Interviewer: What is the starting design, and how does it sit?

The target, a DUF4325 domain-containing protein from Pseudomonadota, or possibly one domain of it: MKPMMKTCNISIARDFSTVPAGRYATDGDVSGEVFRECLLRPVLLKGLQVTIDLDDTEGYGSSFLEEAFGGLVREGFTANQLKTMITFISHEDPSLIEEILTYIDDAQRNQH

The starting nanobody: EVQLVESGGGLVQAGGSLRLSCVASGIAIGSHLLAWYRQPPGNERDWVATIILSIKRYADSVKGRFTVSRDNAKNTLYLQMNSLEPEDTATYYCWDKFEQIWGQGTLVTVSS

Structure prediction before any mutation:
């Protein structure tokens, strides 16, 4: 039996924005790049398990999700690391989880 | 050692104001994901507010009355509470989500 690891719970709605939008920091302060660099990467580099709650926003654009999560692969995380370290909550729209995992897998395939 | 210490709680009449402080030691908190929670007597801890860099989010029950802020020079997180109501009575905790550390709490009692 492994020891229980500490888990950081991040709610995009509560911790970032109810209207996340844009891909890069130059698109705005609530973009995928800003979320990745200011919230995701710091937690992952500390070795924490992360639960990401996607509920209670007004929705997600593909560019936001791809930059936030596919961008982690481009920054050097492997798809397996991300799937091991990150758990998603998306009761309102479970298809977002499948979309995010696809972006992670696609970014991994492009890292030859 | 990394510590968070809250202060500023006390007894206040309904309609009054209090400012809570959370002083961090052992780490610099300027880029950290920080939150205030409160635990009413006999109840679970409830989210109040979150701050990361310039991004601030509030629970609906406190929006417009409470303001979260941070002073990086003093390594201190603040919660300004205005127009207090008896339902705001609780022990207030600061939480550093990146370090996974809670403060010890400060009691706020709002009398009618």
């Amino acid at each position: 039996m492994k020891p229980m690891m500490k888990t950081c719970n991040i709610s995009i709605a509560r911790d970032f924005s109810t209207v996340p939008a844009g891909r890069y920091a130059t698109d705005g302060d609530v973009s995928g790049e800003v979320f990745r660099e200011c919230l995701l990467r710091p937690v992952l580099l500390k070795g924490l398990q992360v639960t990401i709650d996607l509920d209670d926003t007004e929705g997600y654009g593909s560019s936001f999700l791809e930059e936030a999560f596919g961008g982690l692969v481009r920054e050097g995380f492997t798809a397996n690391q991300l799937k091991t370290m990150i758990t998603f909550i998306s009761h309102e729209d479970p298809s977002l989880i499948e979309e995010i995992l696809t972006y992670i897998d696609d970014a991994q395939r492009n890292q030859h | 050692e990394v510590q968070l210490v809250e202060s500023g709680g006390g007894l206040v009449q309904a309609g009054g104001s209090l400012r809570l402080s959370c002083v961090a030691s052992g780490i610099a908190i300027g880029s950290h994901l920080l939150a205030w929670y409160r635990q009413p007597p006999g109840n679970e801890r409830d989210w109040v507010a979150t701050i990361i860099l310039s991004i601030k989010r509030y629970a609906d029950s406190v929006k417009g009355r409470f303001t979260v802020s941070r002073d990086n020079a003093k390594n201190t997180l603040y919660l300004q509470m205005n127009s207090l109501e008896p339902e705001d009575t609780a022990t207030y905790y600061c939480w550093d989500k990146f370090e996974q550390i809670w403060g010890q709490g400060t009691l706020v009692t709002v009398s009618s």

Designer: Every structure and binding outcome here is computed, not measured. With each chain numbered sequentially, the binder's CDR1, CDR2 and framework W47 cover a patch around target R14, D15, F16, C38 and L39. CDR3 extends to target K6, N9, P42, V43, K46 and L48. This design is our first reference.

Interviewer: The first trial is Q100G in CDR3, where the glutamine rests against target K6 and L48. What happens?

Designer: It is predicted to bind much more weakly, with no reliable placement on the target. Glycine removes the side chain and loosens the backbone, and either could be costly.

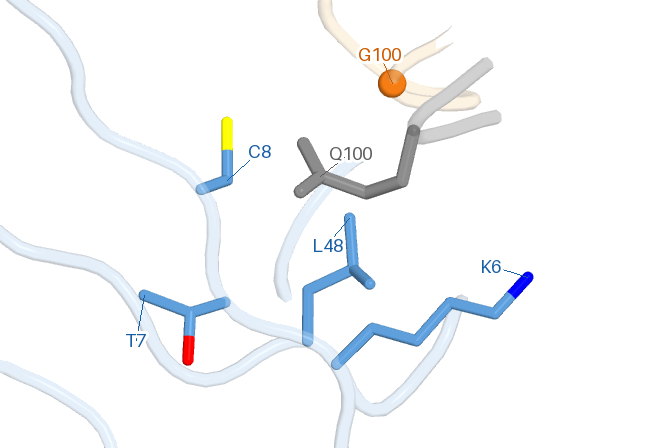
Q100G near target K6, T7, C8 and L48, with the old side chain gray, the new residue orange and target residues blue. The close-ups each come from a single predicted structure, whose polar contacts are dashed; some don't hold up in repeat predictions, and the text doesn't count them.

Interviewer: What about L33D in CDR1? The leucine lies against target D15 and L39.

Designer: Predicted binding is far weaker, and the docking becomes uncertain. Aspartate probably gives up hydrophobic contact with L39 while bringing a negative charge close to D15.

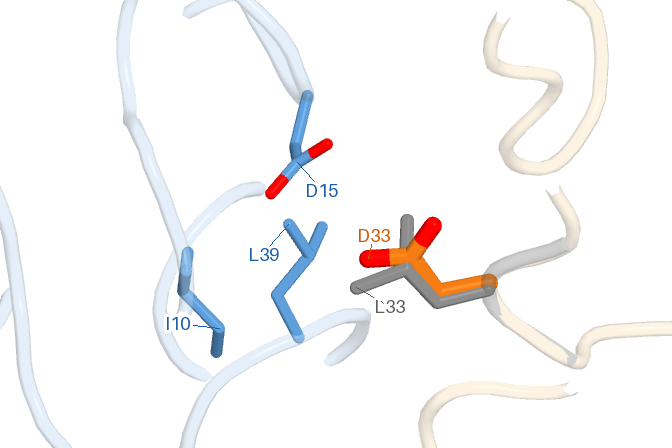
L33D laid onto the earlier design's pose, with target I10, D15 and L39.

Interviewer: Binder E99 forms a salt bridge with target K46. How does E99N fare?

Designer: The variant is expected to bind much more weakly and has no dependable pose. Asparagine is shorter and neutral, so it presumably cannot replace the charge pair.

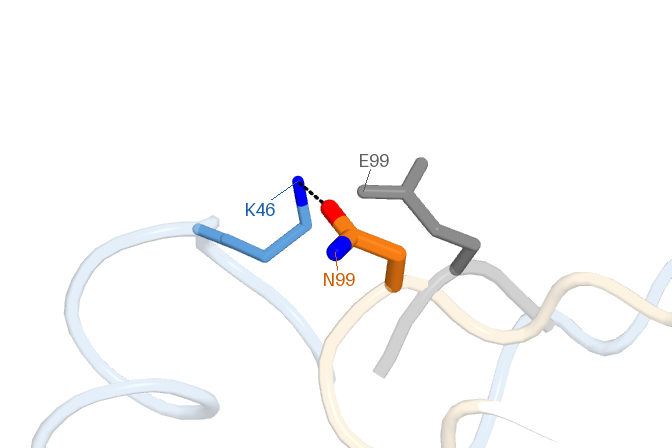
E99N beside target K46.

Interviewer: And E99M, at that same salt bridge?

Designer: Much weaker binding is again predicted, without a convincing arrangement. Methionine has the reach but no charge, so both substitutions point to the carboxylate as what matters.

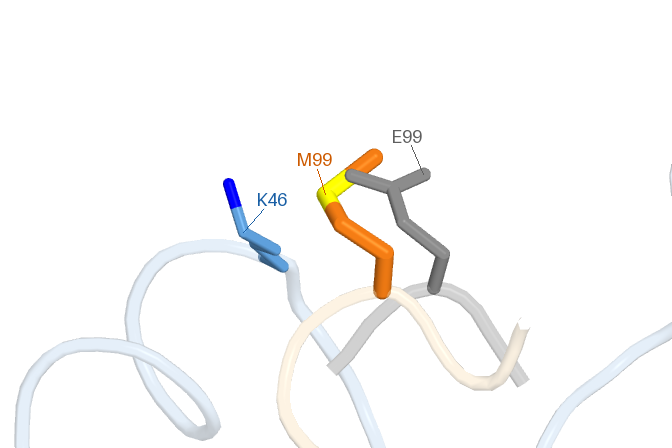
E99M beside target K46.

Interviewer: In CDR2, I52 touches target L39. What does I52L do?

Designer: It is predicted to bind much more tightly and becomes the reference. The leucine keeps L39 and also reaches target C38. Moving the branch one carbon outward seems to fit this hydrophobic surface more closely.

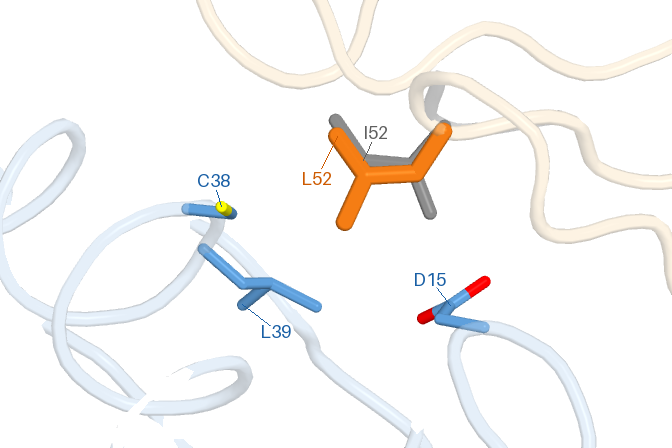
I52L with target D15, C38 and L39.

Interviewer: Next come L52R and R57W together. L52 contacts target C38 and L39, while R57 hydrogen-bonds to the backbone of target A13 and lies along R14 and F16.

Designer: The pair is predicted to bind far more weakly, leaving no trustworthy pose. Arginine puts charge on a hydrophobic patch, and tryptophan may be unable to keep the backbone bond. Either could be responsible.

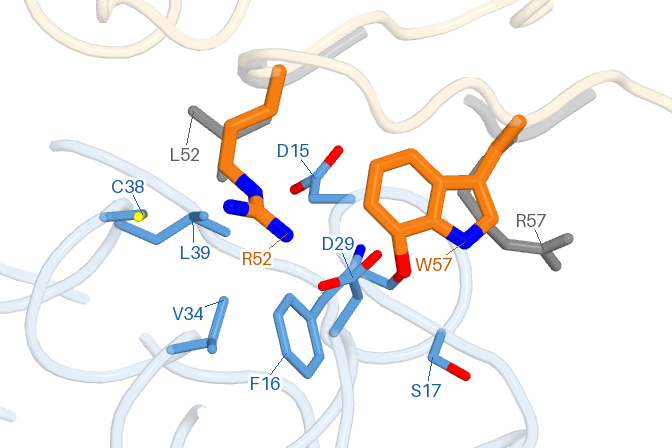
L52R and R57W with target D15, F16, S17, D29, V34, C38 and L39.

Interviewer: Binder I55 leans on target F16. What comes of I55H?

Designer: Modelled binding is much weaker, and the binder's position is unclear. A flat, polar ring may be a poor substitute for an aliphatic chain here.

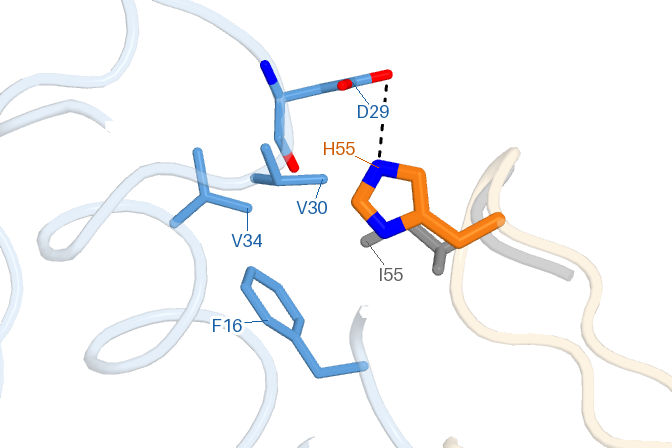
I55H with target F16, D29, V30 and V34.

Interviewer: What about I55L, at that F16 contact, together with K56T, whose lysine has no lasting contact with the target?

Designer: This design is predicted to bind more tightly, and both substitutions enter the reference. L55 touches target V30 as well as F16, and binder F98 picks up target L39. T56 still makes no stable contact. Leucine's reach is a plausible cause, though the two changes are not separated.

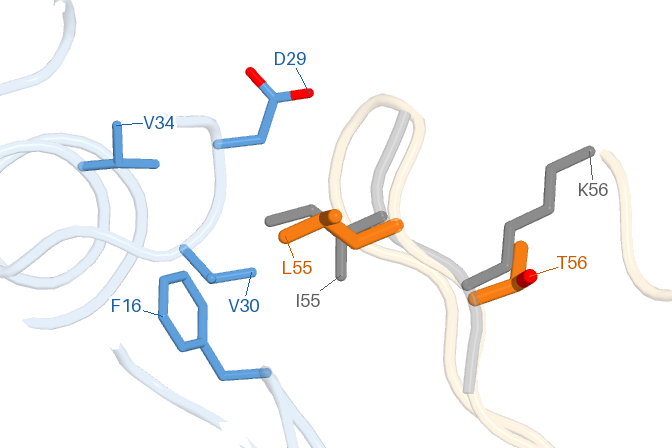
I55L and K56T with target F16, D29, V30 and V34.

Interviewer: Now L52F with K97Q. L52 sits on target C38 and L39. K97, in CDR3, hydrogen-bonds to the backbone of target N9 and both touches and salt-bridges target D15.

Designer: Together they are expected to bind much more weakly. F52 adds target F16, while Q97 keeps the N9 bond and meets target C8 but loses D15. Binder T50 loses its bond to the target's R14 backbone and its packing on D15, and binder R57 leaves F16. The larger ring may displace CDR2, but neither substitution can be blamed alone.

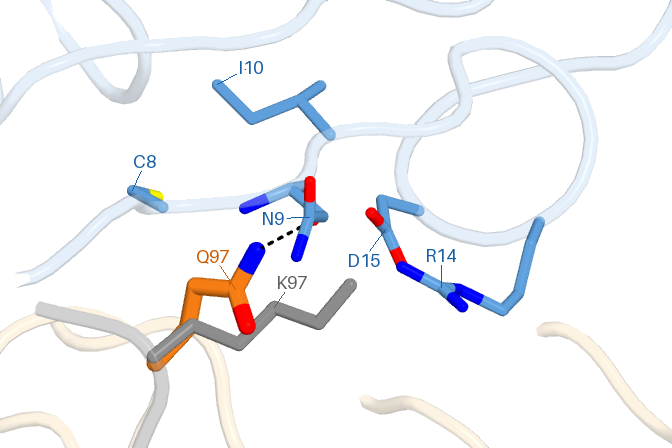
K97Q with target C8, N9, I10, R14 and D15.

Interviewer: How about L52T with L55D? These leucines cover target C38 and L39, and target F16 and V30, respectively.

Designer: The prediction is far weaker binding, with no settled pose. Two hydrophobic contacts become shorter and more polar at once, and the aspartate may also be repelled by target D29.

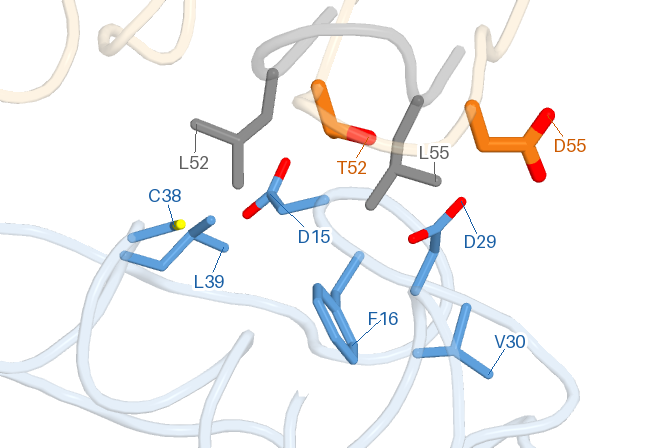
L52T and L55D with target D15, F16, D29, V30, C38 and L39.

Interviewer: What if L55, against target F16 and V30, is changed alone, as L55F?

Designer: It is predicted to bind much more weakly and cannot be placed reliably. Hydrophobicity alone is apparently insufficient, and a rigid ring may not fit.

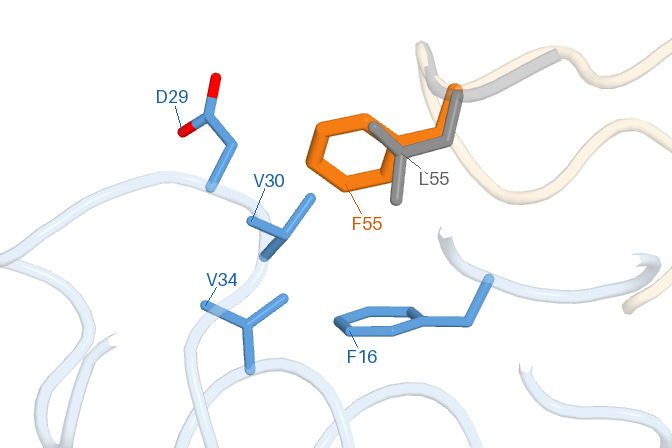
L55F with target F16, D29, V30 and V34.

Interviewer: And L55T, at those same contacts?

Designer: That too gives much weaker predicted binding. Threonine only grazes target F16 and loses V30, so it is probably too short and polar.

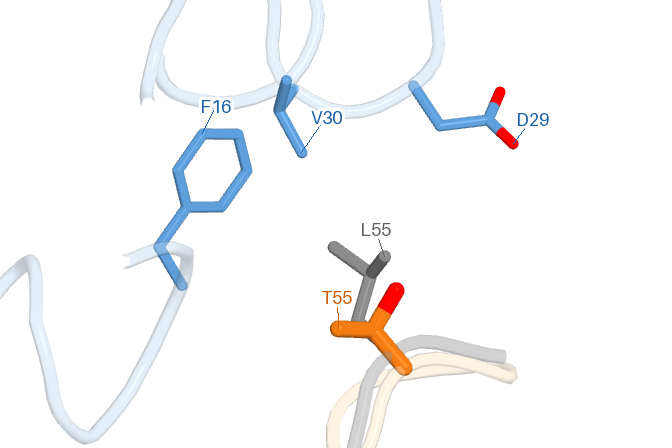
L55T with target F16, D29 and V30.

Interviewer: In the current reference, Q100 touches target K6, C8 and L48. What does Q100W give?

Designer: It is expected to bind far more weakly. Tryptophan lies against target M5, K6 and T7 and hydrogen-bonds to the T7 backbone, but leaves C8 and L48. The new contacts apparently do not make up for leaving glutamine's niche.

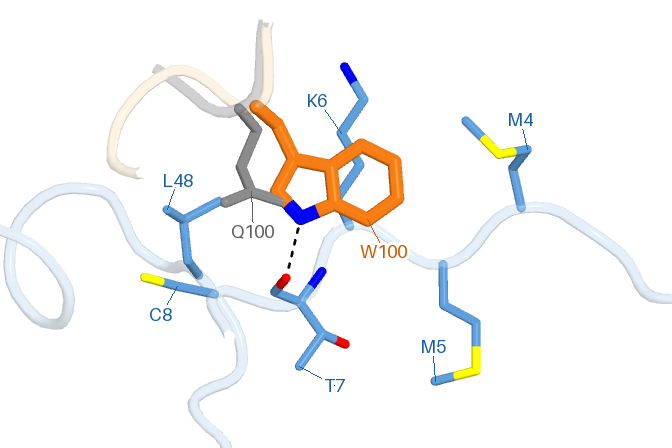
Q100W with target M4, M5, K6, T7, C8 and L48.

Interviewer: The binder's S31, in CDR1, just brushes target C38. What happens with S31H?

Designer: It is predicted to bind more weakly. Histidine makes the same marginal contact, so the contacts do not explain the loss.

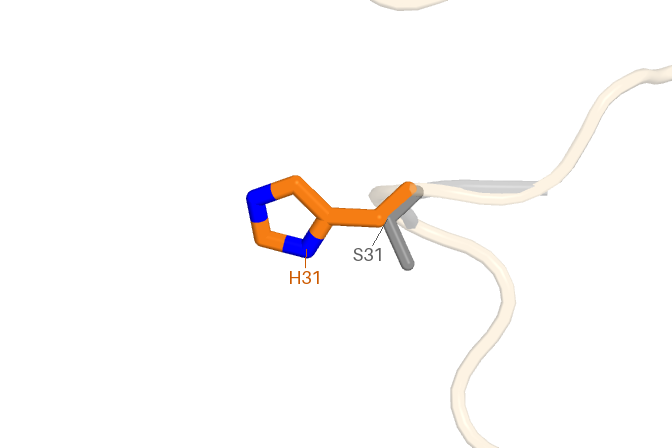
S31H, with no target residue close enough to be drawn.

Interviewer: Binder F98 nestles among target L39, P42, V43 and K46. How does F98W do?

Designer: Computed binding is much weaker, and no clear pose emerges. The hollow along this helix probably accommodates a phenyl ring but not the larger indole.

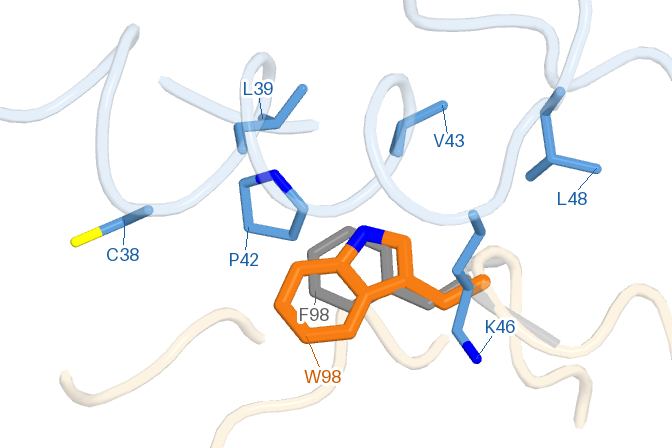
F98W with target C38, L39, P42, V43, K46 and L48.

Interviewer: Back at binder S31 and its faint contact with target C38, what about S31T?

Designer: Predicted binding is essentially unchanged, so the reference keeps serine. Threonine also only skims C38, suggesting that an extra methyl group is tolerated but adds little.

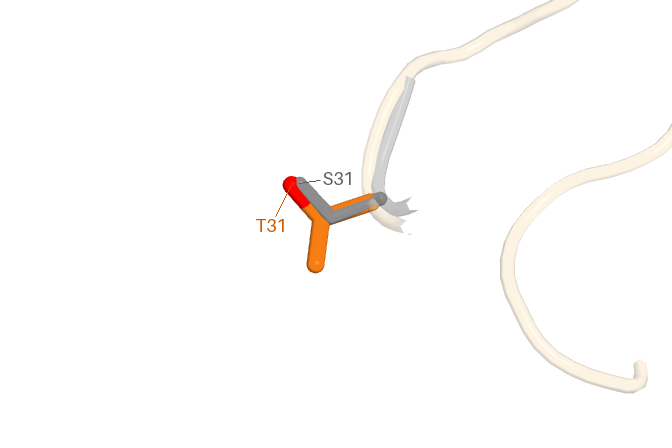
S31T, with no target residue near enough to be drawn.

Interviewer: The next trial combines L53F and Q100Y. L53 rests on target C38, and Q100 on target K6, C8 and L48.

Designer: The combination is predicted to bind much more weakly, and its docking is unresolved. Tyrosine may share tryptophan's difficulty at position 100, but the phenylalanine could contribute too.

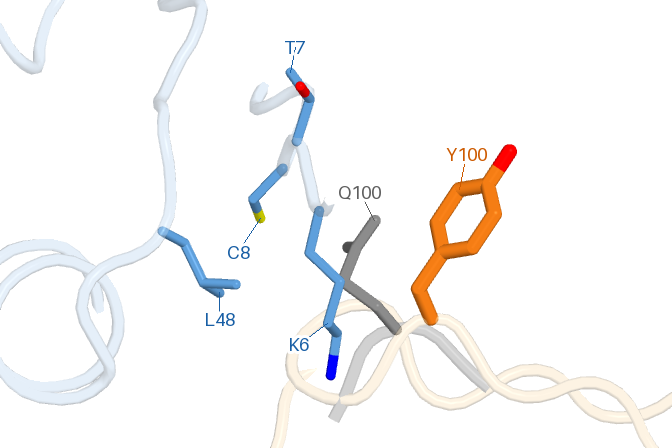
Q100Y with target K6, T7, C8 and L48.

Interviewer: What about K97L? The lysine has its hydrogen bond to the target's N9 backbone, plus packing and a salt bridge with target D15.

Designer: It is predicted to bind more tightly and becomes the reference. Leucine gives up those interactions and settles against target C8, while binder L55 gains target D29. Burying lysine's charge may cost more than its polar bonds repay. This also suggests that losing the salt bridge does not by itself explain the result for L52F with K97Q.

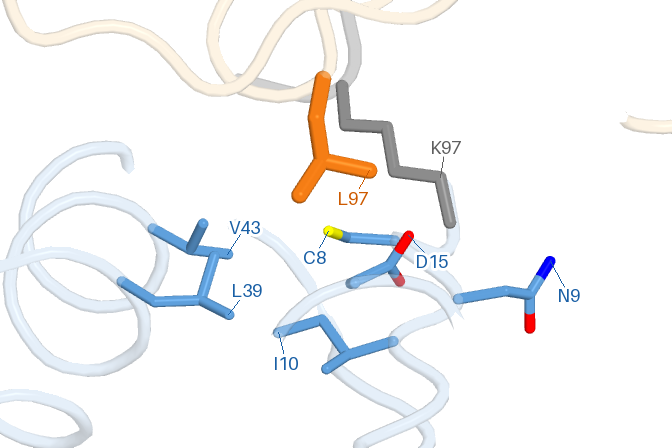
K97L with target C8, N9, I10, D15, L39 and V43.

Interviewer: And L33N, where the leucine contacts target D15 and L39?

Designer: Weaker binding is predicted. Asparagine hydrogen-bonds to the D15 backbone and still touches L39, but binder L55 loses target D29 and binder Q100 loses target L48. Given aspartate's larger penalty, the position seems to prefer a hydrophobic side chain and to tolerate a neutral amide better than an acid.

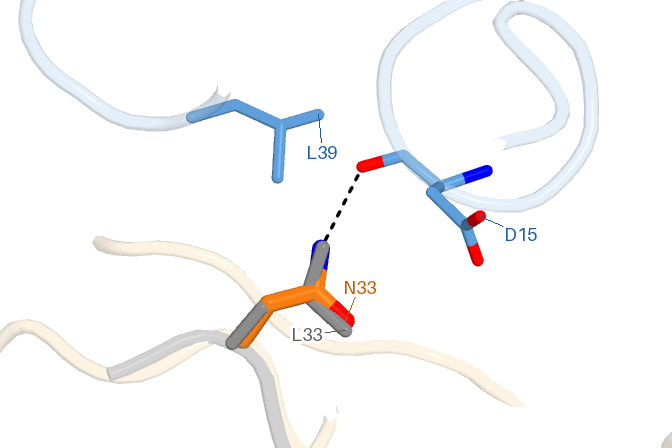
L33N with target D15 and L39.

Interviewer: Which design comes out best overall?

Designer: The one carrying I52L, I55L, K56T and K97L. It is predicted to bind much more tightly than the starting design, with a confidently modelled interface.

Its sequence is: EVQLVESGGGLVQAGGSLRLSCVASGIAIGSHLLAWYRQPPGNERDWVATILLSLTRYADSVKGRFTVSRDNAKNTLYLQMNSLEPEDTATYYCWDLFEQIWGQGTLVTVSS

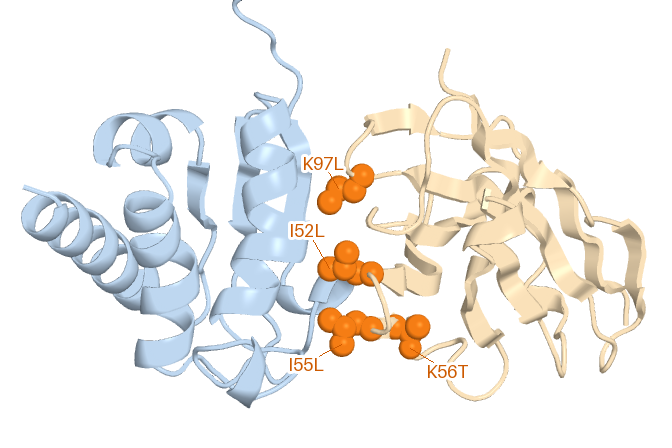
The whole final complex, with the target pale blue, the binder pale orange and side chains that differ from the start as orange spheres.

Interviewer: So what does this target want from a binder?

Designer: The predictions favor closely fitted aliphatic side chains. That means leucine at binder position 33 against target D15 and L39, at 52 against C38 and L39, at 55 against F16, D29 and V30, and at 97 against C8. In CDR3 they also favor phenylalanine at 98 along the target's L39 to K46 stretch, glutamate at 99 pairing with K46, and glutamine at 100 against K6, C8 and L48.

Binder W47, T50, L53 and R57 complete the modelled interface around target A13 to F16 and C38, though none is varied alone. The predictions argue against polar replacements at binder positions 33 and 55, neutralizing 99, glycine at 100, histidine at 31, and bulkier rings at 55, 98 or 100. A new hydrogen bond is no guarantee of tighter predicted binding here, where side-chain shape often appears to matter more.